# Tuning a minibinder against an anti-sigma factor antagonist

The target was an anti-sigma factor antagonist from the Terrabacteria group.

Target sequence, possibly one domain of the protein: MTAATTRRERDADRPGSATAATGDRTMEIVIEPQNDGTAVVSLDGRLDFVTAGAVRQRIVETIKDGHEKLVVDLVSVPFIDSSGLGALIGGLKAARSAGGDLRIARVPEQTKVVLALTTLDRVFTAYPSVDDAMTGYAS

Starting minibinder: MSKKEKKKYLKKEMKKLQIFQSQFIKDIKEFLEEIDEEEEEEEDGDSEELKLMKKALKRLLKEDNENFKKEIKKLKKQIKKLEEEE

The two are predicted to dock like this:
Amino acid sequence: MTAATTRRERDADRPGSATAATGDRTMEIVIEPQNDGTAVVSLDGRLDFVTAGAVRQRIVETIKDGHEKLVVDLVSVPFIDSSGLGALIGGLKAARSAGGDLRIARVPEQTKVVLALTTLDRVFTAYPSVDDAMTGYAS
Amino acid sequence: MSKKEKKKYLKKEMKKLQIFQSQFIKDIKEFLEEIDEEEEEEEDGDSEELKLMKKALKRLLKEDNENFKKEIKKLKKQIKKLEEEE
Repeated sequence: MTAATTRRERDADRPGSATAATGDRTMEIVIEPQNDGTAVVSLDGRLDFVTAGAVRQRIVETIKDGHEKLVVDLVSVPFIDSSGLGALIGGLKAARSAGGDLRIARVPEQTKVVLALTTLDRVFTAYPSVDDAMTGYAS
Repeated sequence: MSKKEKKKYLKKEMKKLQIFQSQFIKDIKEFLEEIDEEEEEEEDGDSEELKLMKKALKRLLKEDNENFKKEIKKLKKQIKKLEEEE
């Protein structure tokens, strides 16, 4: 595990020094609100038993801030387990309860396999790009 | 970190896991209830998808609960070792 990898994974831009302890140490979460009640949730790191709680909390907070139409970008999530899937399900439930939805985009191949093995690929609408998922909200 | 501080830290971590596990269980059970309600309203519709979803969610809940039990047991074992070293 290198400090450079940790620094890059948590830096959506370059605000501070290269401290490894900035934010939650195993997952970087960047929220990009859009117009019309949508937001892009970019995750960088493992979505597993250790990180799932923080991810779920951040998604729920984003919905409460008025962004109930979500796209979760998974391109930088190399691993997901059952707890990570639970965080996405919790986020989906919260989004639907607020009148929106939670879509996933840029799903890595191993995550696609996990979704298929658990039959959750029928629960989540997956898109090849964030832009595709955002356009679907506009239609 | 002293043995007492390590023990306190491990107990705090165990509480965090219990809180997240409670949230996970609640989310999955609420989703299952929504699927059950939809199934009752559309008894002969396209219910095979709903049955598969329920099966997947129940499996997810079972697997997560097994991971939770393993992690709690691991933390309790670490705490017990610290108590025995005093």

Every structure and binding effect here was computed, so none should be taken as an experimental result.

## Candidate 1: E30A and L57R

Carrying E30A and L57R, the binder was predicted to bind worse than the starting design, the first baseline. Its Glu30, on helix 1, had rested against target Lys93, while Leu57, on helix 2, had grazed target Ile89 and Leu120. The variant could not be placed reliably. Losing an acid beside a lysine or adding a charge beside greasy residues could each have hurt.

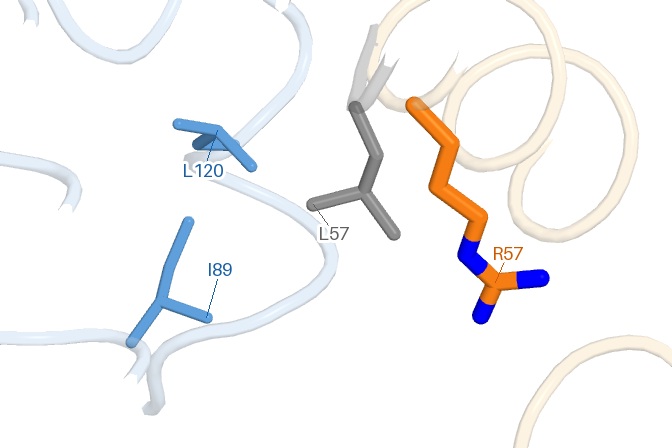
L57R near target Ile89 and Leu120, overlaid on the earlier pose, with the old side chain gray, the new one orange and target residues blue. These views use one predicted model apiece and draw its polar contacts as dashes; the text follows the consensus of the predictions, so the two can differ.

## Candidate 2: E30H

E30H was a predicted loss for binding. The contact between binder Glu30 and target Lys93 gave way to an uncertain pose. This lone change suggested that the glutamate mattered, probably because its negative charge complemented the lysine as histidine could not.

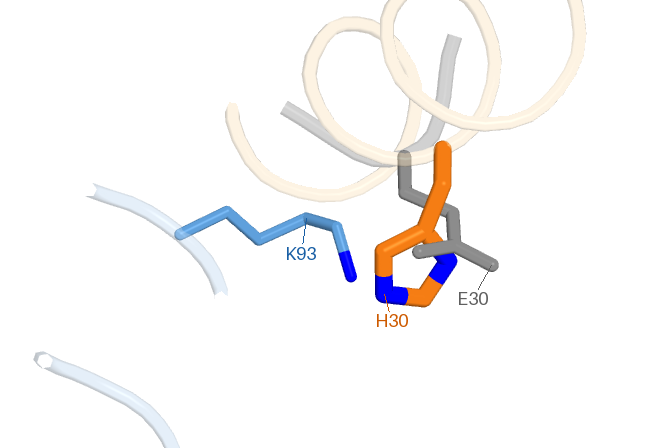
E30H beside target Lys93.

## Candidate 3: E30I and E49M

Once E30I and E49M were made, the modelled interaction was undermined. Glu30 lost its charge beside target Lys93, and Glu49, on the binder's helix 2, could no longer form its salt bridge with target Arg122. No dependable pose emerged, as with both earlier replacements of Glu30, so E49M need not have been responsible.

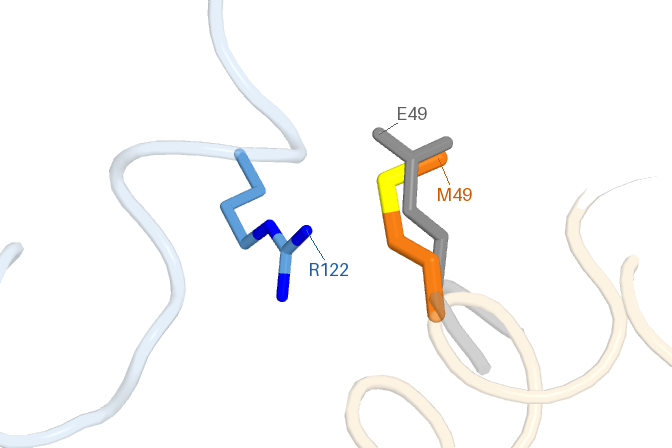
E49M near target Arg122, overlaid on the earlier pose.

## Candidate 4: F20D and A56S

With F20D and A56S, the binder was expected to bind better than the baseline. On helix 1, Phe20 had covered target Ala52 and Gly53, whereas Asp20 touched only Gly53. On helix 2, Ser56 kept alanine's contact with target Thr118 and brought a hydroxyl to a threonine-rich spot.

Binder Gln23 also gained contact with target Arg56, and binder Asn67 with target Phe49. Removing the bulky ring may have let the helices settle, though neither change was tested alone. Both entered the baseline.

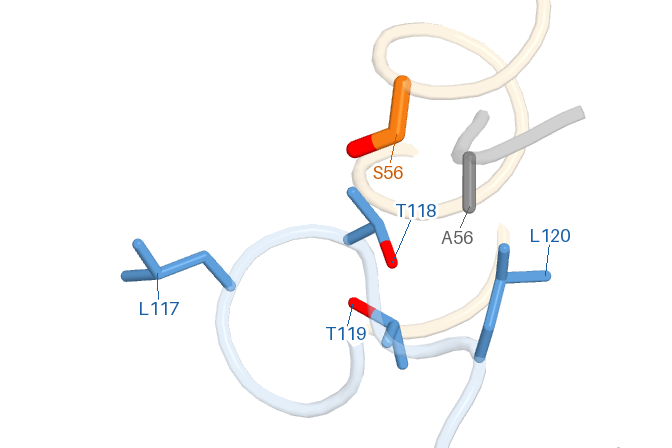
A56S by target Leu117, Thr118, Thr119 and Leu120.

## Candidate 5: M53E

M53E was a computed loss for binding. Met53, on the binder's helix 2, had nestled against target Thr119 and Val123. Glutamate traded those contacts for a salt bridge with target Arg122. In this pose, the ion pair apparently did not repay the lost packing, perhaps because water competes well for exposed charges.

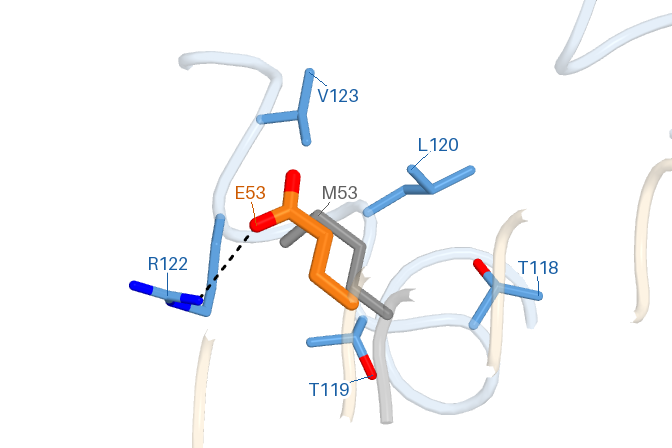
M53E among target Thr119, Arg122 and Val123.

## Candidate 6: F24E and I35D

F24E and I35D together weakened the predicted interaction. Phe24, on the binder's helix 1, had lain over target Ser82, Ser83 and Gly86, while Glu24 touched Ala52, Ser83 and Gly86. Position 35 had no lasting target contact either way.

The binder shifted and picked up contacts, including a hydrogen bond from its Gln21 to target Ser83, but its Ile28, Glu30 and Met53 parted from target Ile89, Lys93 and Val123, respectively. Glutamate was probably a poor cover for this patch of small residues, and aspartate may have destabilized the helix.

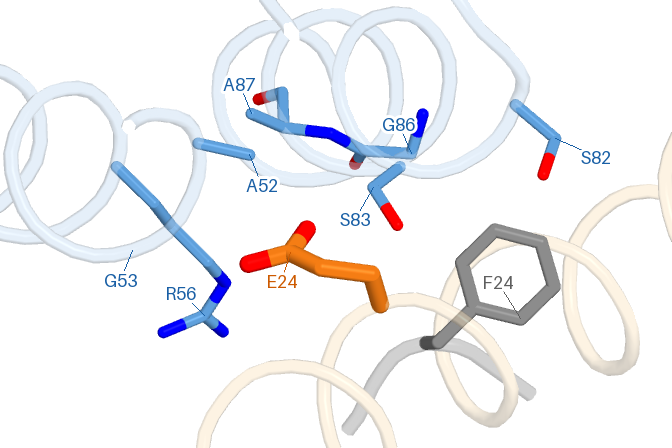
F24E over target Ala52, Ser82, Ser83 and Gly86.

## Candidate 7: I28V and S56H

Carrying I28V and S56H, the binder was predicted to bind about as well as the baseline, which stayed in place. Shortening Ile28 on helix 1 left only a glancing contact with target Ile89. His56 still met target Thr118, and binder Leu52 gained contact with target Thr119. The effects may have been small or may have cancelled.

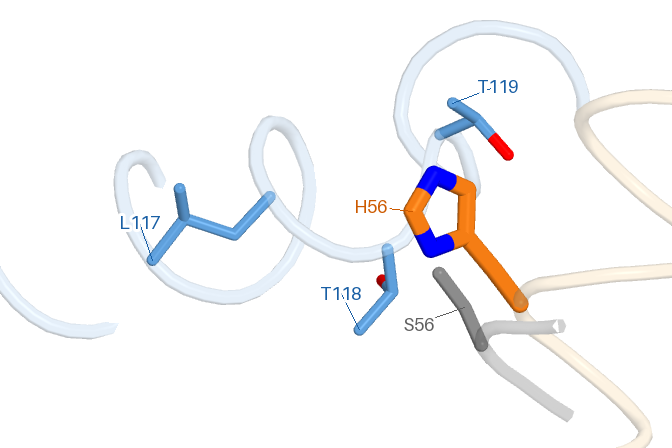
S56H beside target Leu117, Thr118 and Thr119.

## Candidate 8: I35D and F68Y

The pairing of I35D and F68Y was a large loss for predicted binding. Binder Phe68, on helix 2, had leaned on target Phe49, while Ile35 had no stable partner on the target. The new pose was too uncertain to interpret. I35D had now appeared in two losses, hinting at damage to the binder's own fold without proving it.

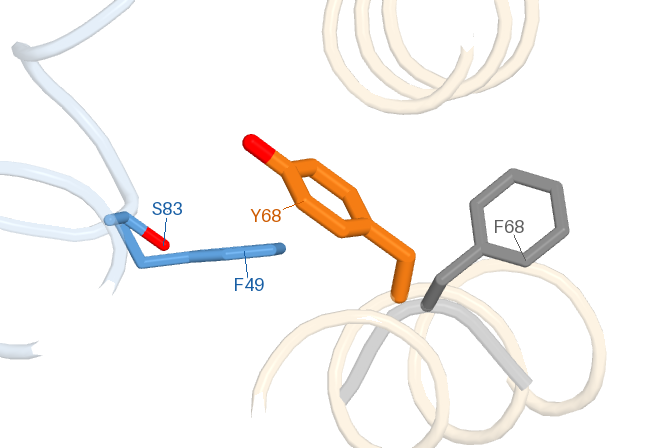
F68Y near target Phe49 and Ser83.

## Candidate 9: F31L and S56A

Once F31L and S56A were made, the computed interaction was severely undermined. Phe31, on the binder's helix 1, had pressed against target Ile89 and Val123, and Ser56 against Thr118. No convincing pose remained. Since the starting design had docked with Ala56, suspicion fell more on leucine, which may have been too small to replace the ring.

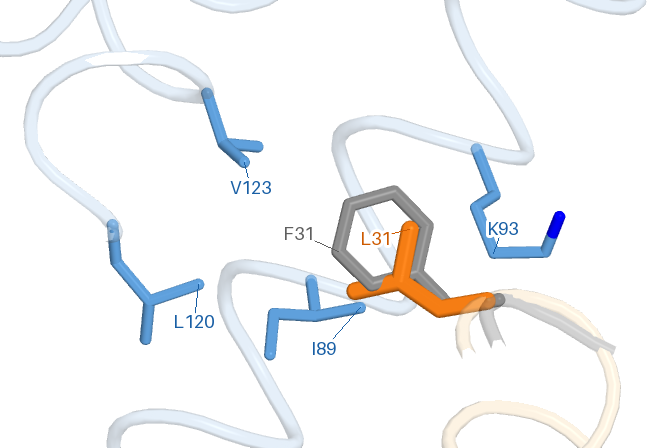
F31L among target Ile89, Lys93, Leu120 and Val123.

## Candidate 10: L17V and F68Y

With L17V and F68Y, the binder was expected to bind better than the baseline, and both were kept. Position 17 on helix 1 and position 68 on helix 2 each touched target Phe49 before and after, so the contacts did not explain the gain. Tyrosine was evidently acceptable here, which pointed further toward I35D in candidate 8.

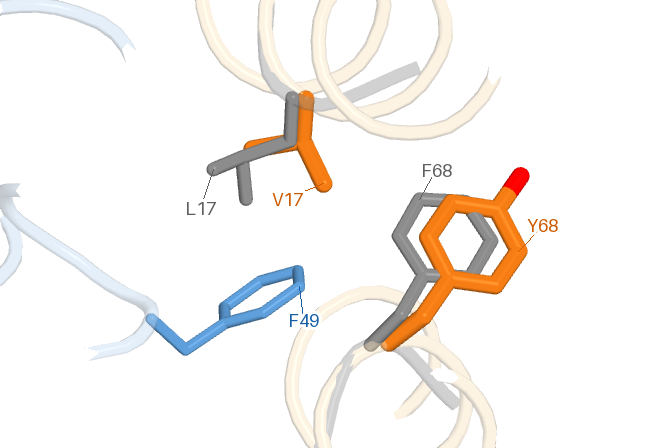
L17V and F68Y around target Phe49, with the old binder overlaid on the new pose.

## Candidate 11: L52Q and E71R

L52Q with E71R was a modelled loss for binding. Both sat on helix 2. Leu52 had brushed target Thr119, and Gln52 brushed Arg122 as well. Arg71 stayed against target Phe49, as Glu71 had, but binder Asp64 and Tyr68 lost that ring, and binder Glu63 lost a hydrogen bond to target Ser82. The arginine may have disturbed the packing around Phe49.

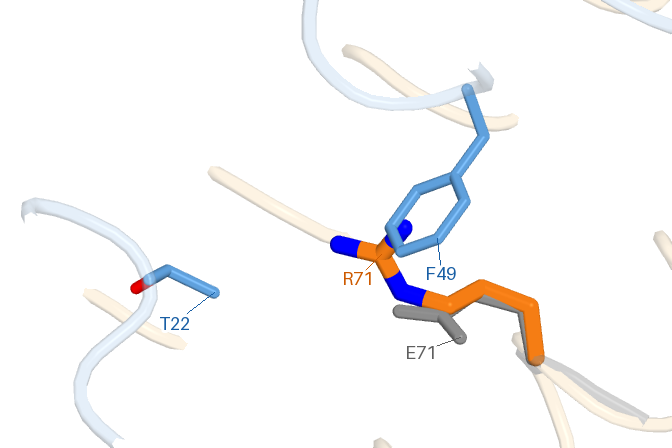
E71R near target Thr22 and Phe49, with the old binder overlaid on the new pose.

## Candidate 12: E49R and D64L

Once E49R and D64L were made on helix 2, the predicted interaction was strengthened, and both joined the baseline. Arg49 gave up glutamate's salt bridge with target Arg122 and found no regular partner. Asp64 had touched target Phe49 and hydrogen-bonded to Ser83, whereas Leu64 lay against Ser82 and Ser83.

The binder moved. Its Lys16 hydrogen-bonded to the backbone of target Val50, and its Phe24 reached target Ala52 and Arg56, while its Phe31 left target Val123 and its Ser56 left target Thr118. Leucine is cheaper to bury than aspartate, which may have helped, but the gain belonged to the pair.

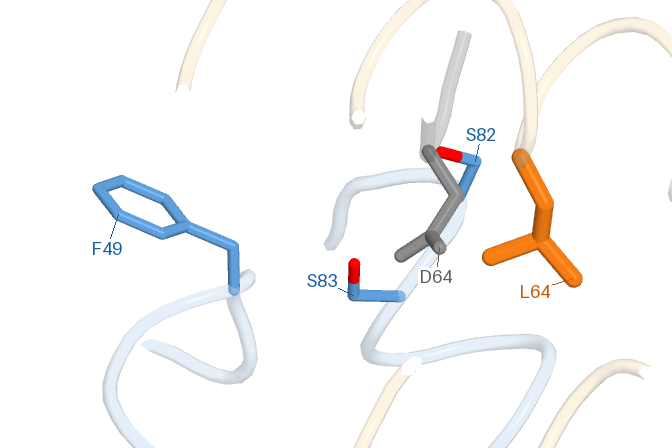
D64L by target Phe49, Ser82 and Ser83.

## Candidate 13: F24Y and S56T

Carrying F24Y and S56T, the binder was predicted to bind far worse than the baseline. Tyr24 kept phenylalanine's contacts with target Ala52, Arg56, Ser83, Gly86 and Ala87, and added a hydrogen bond to the Gly53 backbone. Binder Ser56 had hydrogen-bonded to both the side chain and backbone of target Thr119. Thr56 lost the backbone bond and packed against Thr118 instead of Thr119.

These differences hardly explained so large a drop. Burying tyrosine's hydroxyl or fitting a branched threonine into the helix may have been costly.

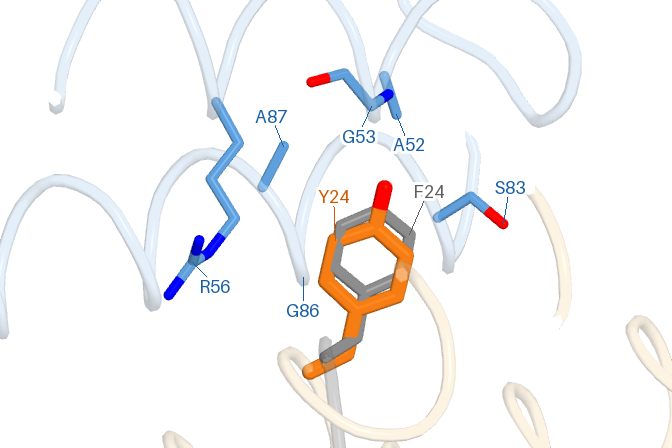
F24Y among target Ala52, Gly53, Arg56, Ser83, Gly86 and Ala87.

## Candidate 14: D27V and I28K

D27V plus I28K, both on helix 1, was a large computed loss for binding. Binder Asp27 had formed a salt bridge with target Arg56 and rested on Gly90, while Ile28 had only skimmed target Ile89. The variant had no trustworthy pose. Removing an acid and adding a base probably suited this positively charged stretch of the target poorly.

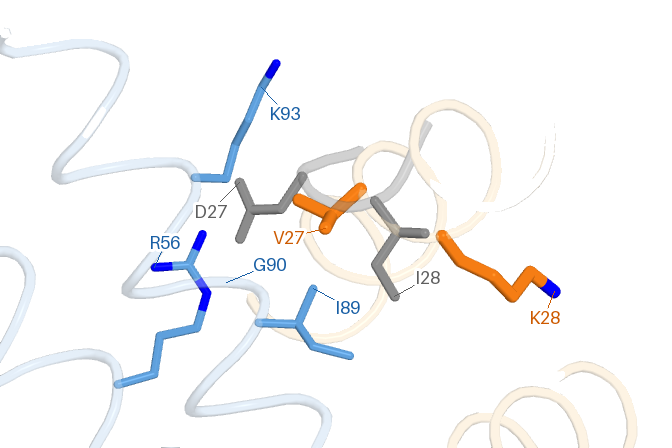
D27V and I28K near target Arg56, Ile89, Gly90 and Lys93.

## Candidate 15: E34M and N67D

With E34M and N67D in place, the modelled interaction grew stronger, and both were carried forward. On helix 1, Glu34 had by now only grazed target Lys93 and Ser97. Met34 lay against Lys93 and Arg96, plausibly along their nonpolar stems. On helix 2, Asp67 turned asparagine's faint contacts into a hydrogen bond with target Ser82.

Binder Asp27 gained a salt bridge with target Lys93, and binder Tyr68 met target Phe49 and Ser83. These gains seemingly outweighed binder Phe31 leaving target Ile89 and Arg96, and binder Leu64 leaving target Ser83.

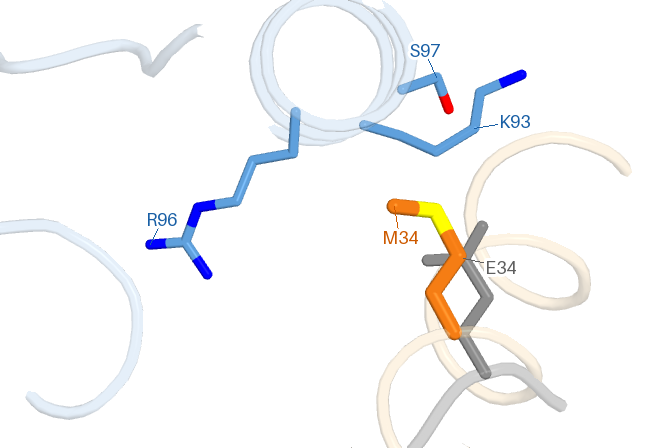
E34M beside target Lys93, Arg96 and Ser97.

## Candidate 16: L60F

Carrying L60F, the binder was expected to bind better than the baseline, and the change was kept. Leu60, on helix 2, had touched target Ser82, Leu85 and Leu120. Phenylalanine held these and also reached Gly86 and Ile89, probably filling this mostly hydrophobic hollow more completely. Binder Met34 gained contact with target Ser97 and binder Asp67 packed against target Ser82, although binder Met53 drew away from target Val123.

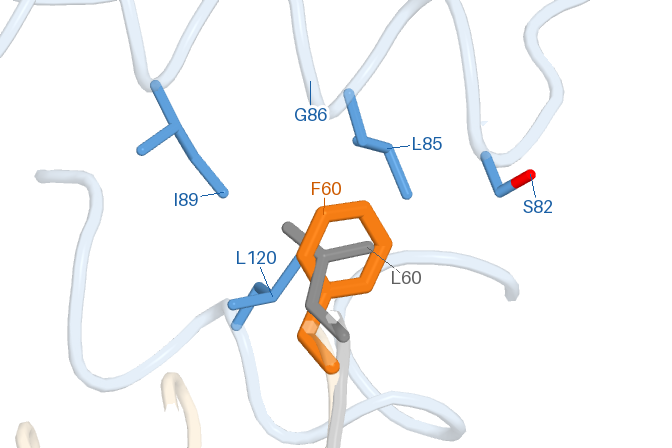
L60F among target Ser82, Leu85, Gly86, Ile89 and Leu120.

## Candidate 17: E42A and M53E

E42A with M53E was roughly neutral for predicted binding, so neither was adopted. Position 42, in the binder's loop, had no persistent target contact either way. Met53 had only skimmed target Arg122 and Val123, and Glu53 skimmed these and Arg96, while binder Phe31 regained target Arg96. Unlike in candidate 5, methionine had little packing left to lose, which may explain the milder outcome.

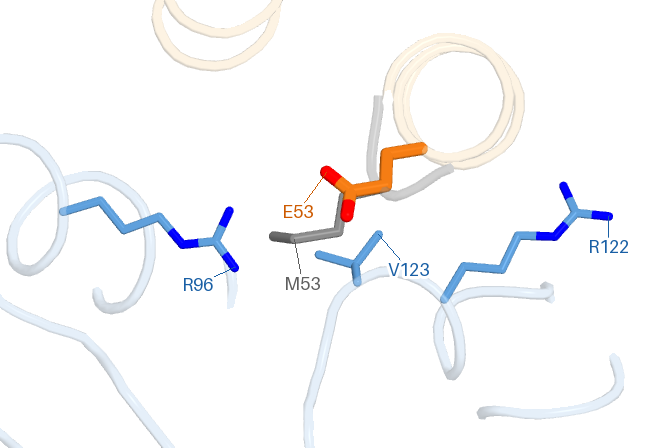
M53E near target Arg96, Arg122 and Val123.

## What this target wants

The best design was candidate 16, carrying L17V, F20D, E34M, E49R, A56S, L60F, D64L, N67D and F68Y. It had a confidently modelled interface and was predicted to bind far better than the starting design.

Final sequence: MSKKEKKKYLKKEMKKVQIDQSQFIKDIKEFLEMIDEEEEEEEDGDSERLKLMKKSLKRFLKELNEDYKKEIKKLKKQIKKLEEEE

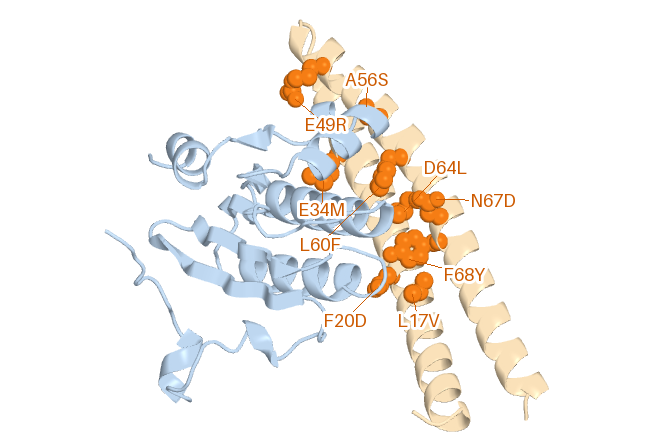
The final complex, with the target pale blue, the binder pale orange and side chains that differ from the start shown as orange spheres.

The predictions favor phenylalanines at the core: binder Phe24 over the small target residues Ala52, Ser83, Gly86 and Ala87, Phe31 against target Leu92 and Lys93, and Phe60 in the hollow lined by target Leu85, Ile89 and Leu120. Only position 60 was tested alone. Binder Leu57 extends this core to target Ile89 and Val123.

They also favor acids at binder position 27, facing target Arg56 and Lys93, and at 30, facing Lys93, with nonpolar Met34 alongside. On helix 2, the favored design uses a small hydroxyl at 56 for target Thr119 and Arg122, leucine at 64 and aspartate at 67 for target Ser82, and Tyr68 and Glu71 against target Phe49.

The models argue against replacing Glu30, and against trading established packing for a salt bridge. More tentatively, because these changes came in pairs, they disfavor altering Phe24 or Phe31, removing the acid at 27, or placing aspartate at 35 or a positive charge at 28, 57 or 71.